Mutating a nanobody against human Toll-like receptor 5

The target is a domain of human Toll-like receptor 5 (TLR5), the innate immune receptor for bacterial flagellin. The site considered here combines helices, loops and a little strand.

Target sequence: YKYDAYLCFSSKDFTWVQNALLKHLDTQYSDQNRFNLCFEERDFVPGENRIANIQDAIWNSRKIVCLVSRHFLRDGWCLEAFSYAQGRCLSDLNSALIMVVVGSLSQYQLMKHQSIRGFVQKQQYLRWPEDLQDVGWFLHKLSQQI

Starting nanobody (VHH): EVQLVESGGGLVQPGGSLRLSCAASGFTFSSYAMGWFRQAPGQEREFVALISWSGGSTDYSDSAKGRFTISRDNAKNTVYLQMNSLKPEDTGVYFCAAEDYWSPGESSEYDYWGQGTQVTVSS

Modelled complex:
């Protein structure tokens, strides 16, 4: 694989993703970080079809991390990317798709979205912690799944 | 339209107390973390306090710890800042803010801002 993980997130979440995840996980942000990550704002080919970029990122990445926020759930491209990545997981018979819930989203709110419902029903997701003292533990857990 | 309206500011002597309120409308208040920031003239906006959407977690700046208490009433769509033992350096405009994340100290992470209420601590 070209990348350890593709981070799929809404562009509205980029500043948060950069500060919370990329600075701690991505080798291009620090040589002491562990993972070679892919994300749209840096790694997509300008002028190429957006669905082609998403498909290439998914197939060239060992893991797919979907950062499910309220913005993610309102973005049709994010939901299509989630559904496409699920199709890859079924064909690979493994859990290549990692779902991370960000922000104040209840299980009831998550269950309203068909694309993610299977993961929500199985409680197959990580939740970004409400208590910032738990962020170190969260980053460790996410790193273990990547 | 989202509105955050601060109230409770005023002139107070050193050592005094004030309770700020922020009434929220136009969004699902219980789904947002709420914060207080302050700005003195010629200074950048400074983090004061943050409370999680449930009220289960709080965080404070070093200058606020032990003197200020943030709380919220989700039934009234209101966040409060109880300020005790006020000092002249607490003078400034206090802003209420709402965010969908839990990210203290990062003003760029807040989705909505109030207009501010003036707090003046002077003899």
């Amino acid at each position: 694989y070209k990348y350890d993980a593709y981070l799929c997130f809404s562009s509205k979440d980029f500043t948060w993703v950069q500060n919370a995840l990329l600075k701690h996980l991505d080798t291009q942000y620090s040589d002491q970080n562990r993972f070679n990550l892919c994300f749209e704002e840096r790694d997509f080919v300008p002028g190429e079809n957006r669905i082609a970029n998403i498909q290439d990122a998914i197939w060239n990445s060992r893991k797919i991390v979907c950062l499910v926020s309220r913005h993610f759930l309102r973005d049709g491209w994010c939901l299509e990317a989630f559904s496409y990545a699920q199709g890859r997981c079924l064909s690979d018979l493994n859990s290549a798709l990692i779902m991370v819930v960000v922000g104040s989203l209840s299980q009831y709110q998550l269950m309203k979205h068909q694309s993610i419902r299977g993961f929500v029903q199985k409680q197959q997701y990580l939740r970004w912690p409400e208590d910032l003292q738990d962020v170190g533990w969260f980053l460790h857990k996410l790193s273990q799944q990547i | 339209e989202v509105q955050l309206v601060e109230s409770g500011g005023g002139l107070v002597q050193p050592g005094g107390s004030l309770r700020l309120s922020c009434a929220a409308s136009g969004f699902t208040f219980s789904s947002y973390a709420m914060g207080w920031f302050r700005q003195a003239p010629g200074q950048e906006r400074e983090f004061v306090a943050l409370i999680s959407w449930s009220g289960g977690s709080t965080d404070y700046s070093d200058s606020a710890k032990g003197r200020f208490t943030i709380s919220r009433d989700n039934a009234k769509n209101t966040v409060y800042l109880q300020m005790n033992s006020l000092k002249p350096e607490d003078t400034g405009v206090y802003f209420c803010a709402a965010e969908d994340y839990w990210s203290p100290g990062e003003s760029s992470e807040y989705d909505y801002w109030g207009q501010g209420t003036q707090v003046t601590v002077s003899s």

Residues are numbered sequentially along each chain, not by an antibody scheme. Every structure, gain, loss and unchanged result below is computed rather than measured. Each mutant is made from the running best, initially the starting nanobody, and compared with it.

1. Q: The starting nanobody has no reliable modelled pose, so its CDR3 residue Ser103 has no assignable contacts. What does S103Y do?

A: Predicted binding stays equally poor. Tyrosine alone does not settle the nanobody on the target, and the start remains the running best.

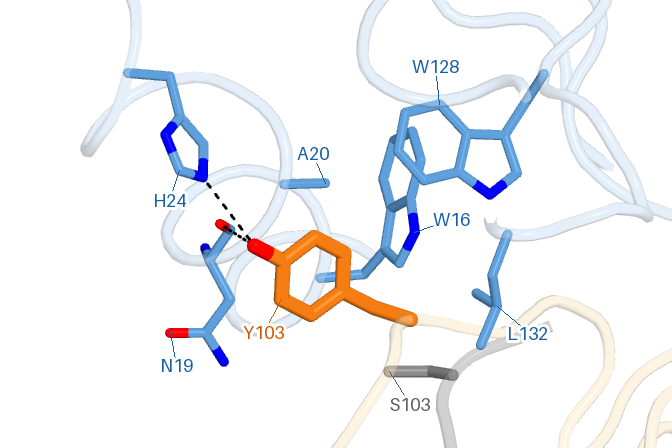
S103Y, with the old side chain gray, the new one orange, and target residues including Trp16, Asn19 and Trp128 blue. Each close-up shows one of several predicted models, with close polar atoms joined by dashes; the description keeps to bonds found in a majority of the models.

2. Q: Neighbouring Trp102 likewise has no defined partner. How does W102N fare?

A: It is predicted to boost binding greatly and becomes the running best. A pose emerges in which Asn102 hydrogen-bonds to the backbone of target Glu130. The bulky indole may have obstructed the approach to this loop, where a smaller side chain fits.

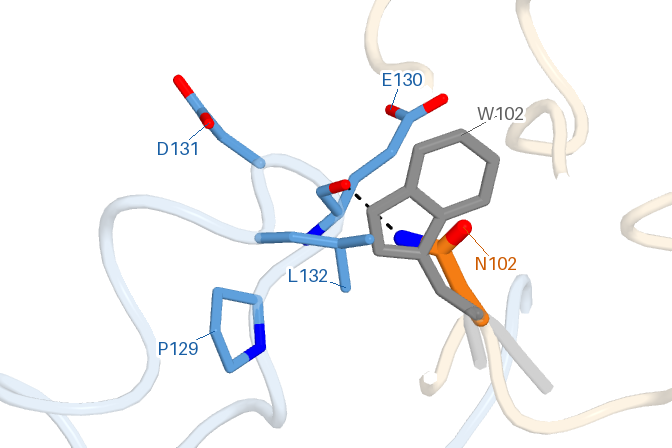
W102N beside target Pro129, Glu130, Asp131 and Leu132.

3. Q: In CDR1, Ser31 hydrogen-bonds through its backbone to target Arg70. What follows from S31D?

A: Predicted binding is about the same, and the mutation is not kept. Asp31 packs and forms a salt bridge with target Arg70, and its backbone bonds to target Ser104. Elsewhere, contacts with target Leu132 and Trp128 disappear. The ion pair may barely repay the cost of stripping water from its charges.

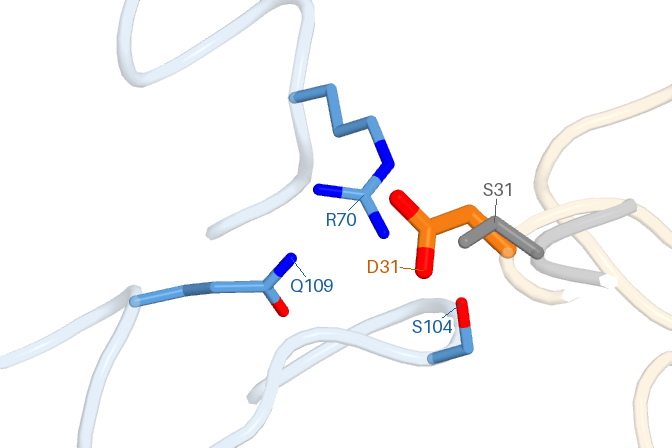
S31D with target Arg70, Ser104 and Gln109.

4. Q: In CDR3, Glu99 has no lasting contact, Ser103 grazes target Trp16 and Leu132, and Glu109 rests against target Thr15 and Trp16 while hydrogen-bonding to Asn19. What do E99V, S103Y and E109T do together?

A: They leave predicted binding essentially unchanged and are set aside. Val99 finds no steady partner. Tyr103 lies against target Trp16, Asn19 and Ala20 and bonds to the Asn19 backbone. Thr109 keeps the packing but loses the hydrogen bond, and binder Ser57 and Tyr101 also lose contacts. Gains and losses plausibly cancel.

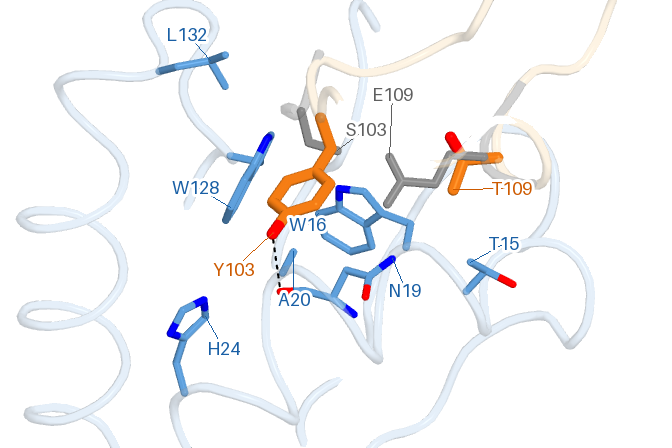
S103Y and E109T with target residues including Thr15, Trp16 and Asn19.

5. Q: Asp59 in CDR2 touches target Leu132, while in CDR3 Asn102 bonds to the target's Glu130 backbone and Asp111 brushes target His71. What about D59W, N102M and D111H?

A: Little change in binding is predicted, so the running best stands. Trp59 contacts target Asp131 and Leu132, Met102 contacts target Glu130 and Leu132, and His111 hydrogen-bonds to target His71. These and other gains may offset hydrogen bonds lost by binder Ser54, Ser57 and Tyr101. In this company, position 102 tolerates methionine.

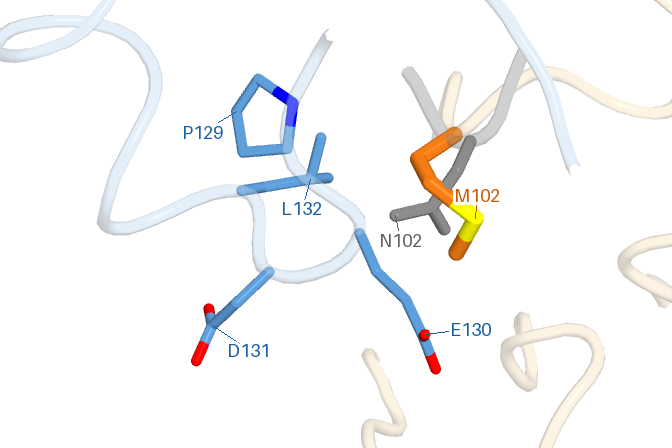
N102M beside target Pro129 through Leu132.

6. Q: Asp100 in CDR3 forms a salt bridge with target Arg70, Ser103 skims target Trp16 and Leu132, and Ser108 leans on target Thr15. How do D100E, S103Y and S108G fare?

A: The combination is predicted to impair binding and is dropped. Glu100 keeps the bridge and adds a hydrogen bond to target His71, while Tyr103 engages target Trp16. Gly108 has no stable contact, and some links to target Leu132 and Trp128 vanish. Glycine may loosen the loop, but this mutant does not isolate it.

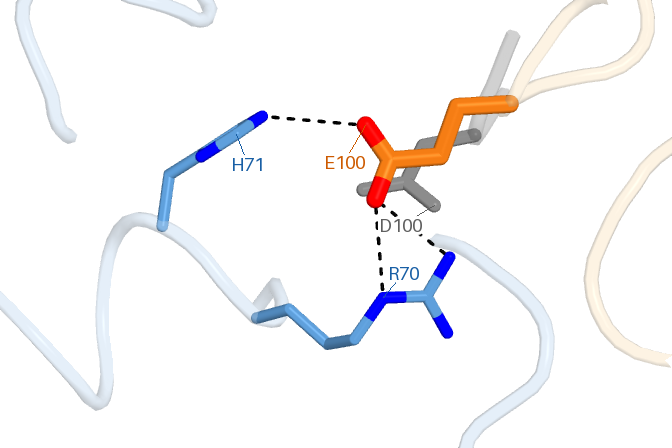
D100E with target Arg70 and His71.

7. Q: Ser103 still makes only glancing contact with target Trp16 and Leu132. What does S103Y alone do on this background?

A: It is predicted to improve binding and joins W102N in the running best. Tyr103 packs against target Trp16, Asn19, Ala20 and Trp128 and hydrogen-bonds to the Asn19 backbone. Its ring probably covers a surface that serine cannot reach. The benefit depends on context: it is absent before W102N, and the accompanying mutations apparently mask it in mutants 4 and 6.

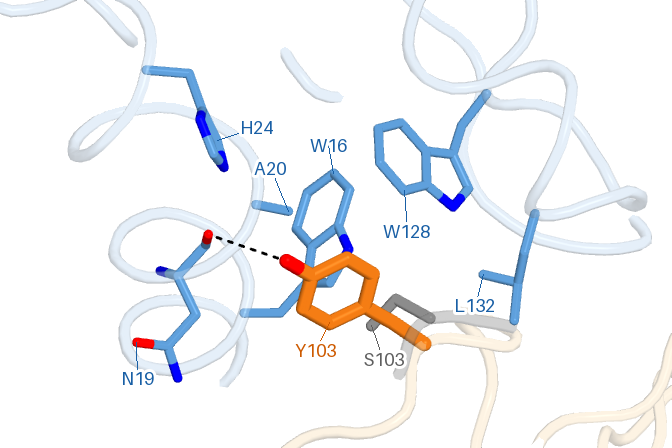
S103Y with target residues including Trp16, Asn19, Ala20 and Trp128.

8. Q: Binder Asp100 pairs with target Arg70, Asn102 bonds to the target's Glu130 backbone, and Pro104 sits against target Leu132. What comes of D100E, N102I and P104D?

A: Together they are predicted to diminish binding sharply, and none is kept. Glu100 retains the salt bridge, Ile102 trades the Glu130 bond for contacts with target Trp128 and Leu132, and Asp104 scarcely reaches Leu132. Binder Tyr101 and Tyr103 each lose a hydrogen bond, suggesting that CDR3 sits less well. Blame cannot be divided from this mutant alone.

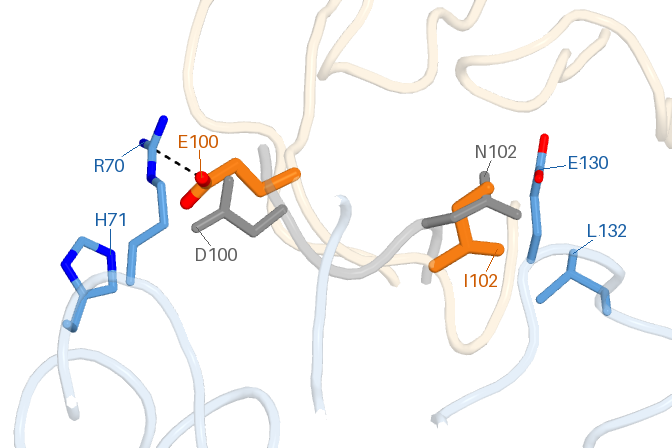
D100E and N102I with target Arg70, His71, Glu130 and Leu132.

9. Q: Ser52 in CDR2 nestles against target Glu130 and hydrogen-bonds to it. What is the effect of S52H?

A: This mutation is predicted to impair binding severely and is discarded. His52 still touches Glu130 but makes no hydrogen bond. Binder Trp53 also loses its packing on that glutamate, and Ser54 its backbone bond to it. The larger ring likely crowds a closely fitted turn.

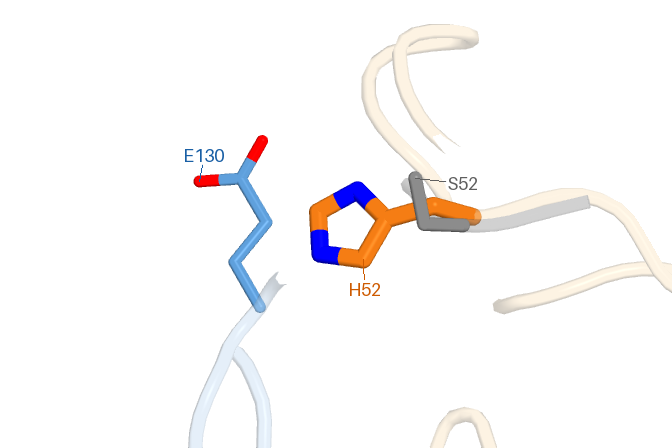
S52H beside target Glu130.

10. Q: Pro104 in CDR3 rests on target Leu132. What happens with P104D alone?

A: It is predicted to diminish binding greatly, so proline stays. No dependable pose remains to inspect. A carboxylate probably suits the nonpolar leucine poorly, and removing proline may unsettle the loop. This mutation could be enough to explain mutant 8.

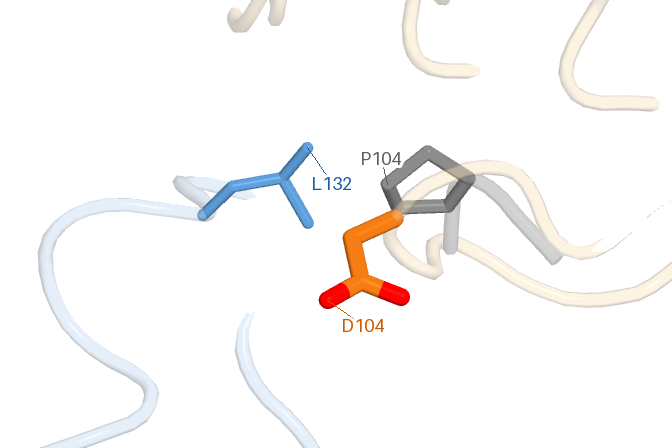
P104D beside target Leu132.

11. Q: With Tyr103 in place, binder Ser31 only brushes target Arg70 and Ser104. How does S31D fare here?

A: Predicted binding hardly moves, and serine is retained. Asp31 again forms a salt bridge with target Arg70 and a backbone bond to target Ser104. With no losses evident elsewhere, these contacts seem to bring little net benefit.

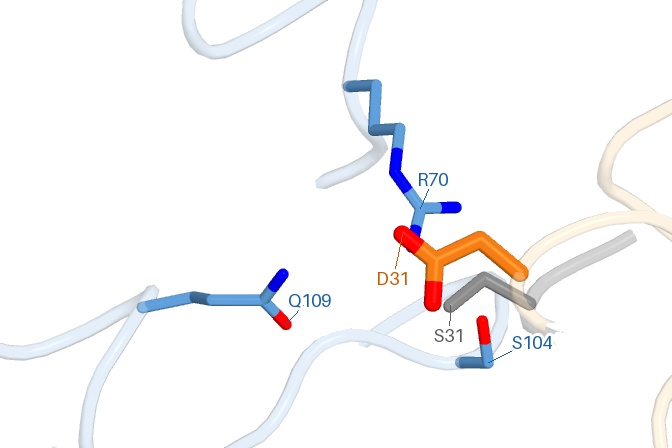
S31D near target Arg70, Ser104 and Gln109.

12. Q: Binder Asp100 makes a salt bridge with target Arg70. What does D100E do by itself?

A: It is predicted to improve binding slightly and enters the running best. Glu100 keeps the bridge, packs against Arg70 and hydrogen-bonds to target His71, while binder Ser31 gains a bond to Arg70. The extra methylene presumably lets the same charge reach both partners.

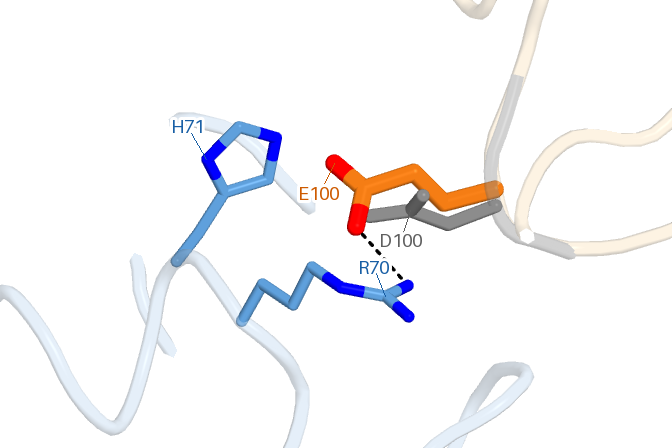
D100E beside target Arg70 and His71.

13. Q: Binder Ser54 hydrogen-bonds to target Glu130 through both backbone and side chain, and binder Asn102 bonds to that glutamate's backbone. What results from S54E and N102K?

A: The pair is predicted to impair binding heavily and is rejected. The nanobody has no credible pose. Glu54 might repel target Glu130, or Lys102 might fit poorly against the loop, but neither is tested alone.

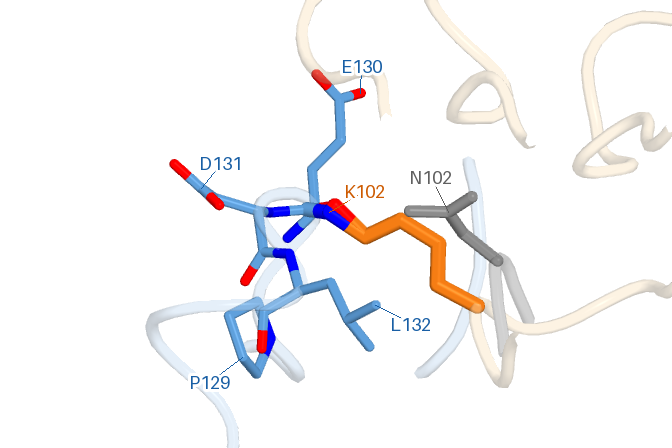
N102K with target Pro129 through Leu132.

14. Q: Binder Tyr101 packs against target Asp13, Trp16 and Val102 and hydrogen-bonds to Asp13 and Trp128. Binder Tyr103 covers target Trp16, Asn19, Ala20 and Trp128. What do Y101L and Y103Q do?

A: They are predicted to diminish binding drastically, and both tyrosines stay. No convincing pose survives. Losing both rings probably strips away the packing around target Trp16, though each mutation's share is unknown.

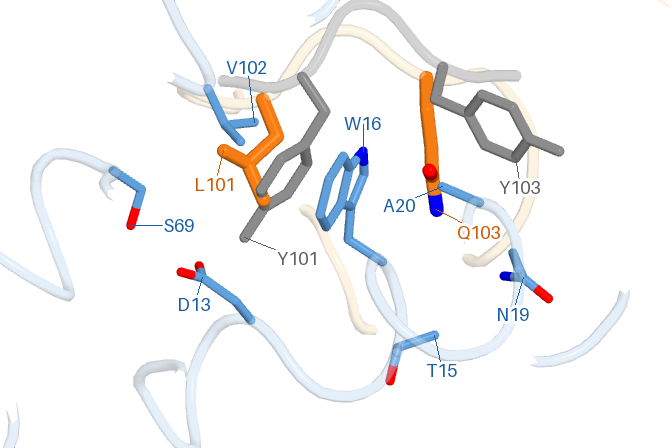
Y101L and Y103Q with target residues including Asp13, Trp16, Asn19 and Val102.

The overall best is mutant 12, carrying W102N, S103Y and D100E. Together these are predicted to boost binding greatly over the start, with moderate confidence in the modelled interface.

Final nanobody: EVQLVESGGGLVQPGGSLRLSCAASGFTFSSYAMGWFRQAPGQEREFVALISWSGGSTDYSDSAKGRFTISRDNAKNTVYLQMNSLKPEDTGVYFCAAEEYNYPGESSEYDYWGQGTQVTVSS

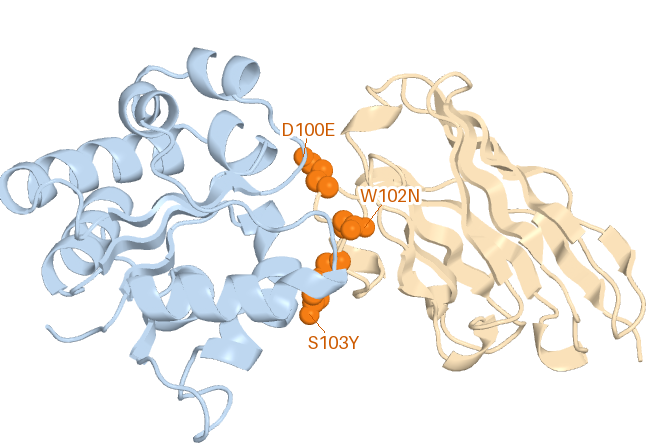
The final complex, with the target pale blue, the binder pale orange and the mutated side chains as orange spheres.

Against this target, the predictions favor an interface carried by CDR3 and CDR2. In CDR3, they favor tyrosines at 101 and 103 around target Trp16, proline at 104 against target Leu132 and, by a small margin, glutamate at 100 to reach target Arg70 and His71. Binder position 102 does well with asparagine, which bonds to the target's Glu130 backbone, although methionine is tolerated in one combination. In CDR2, small hydrogen-bonding serines at 52 and 54 flank Trp53 and hold target Glu130.

The predictions argue against tryptophan at binder position 102, histidine at 52 and aspartate at 104, as well as the pairs S54E with N102K and Y101L with Y103Q. An added salt bridge from position 31 brings no clear predicted gain. What they reward is a side chain that extends contact while preserving the existing hydrogen bonds.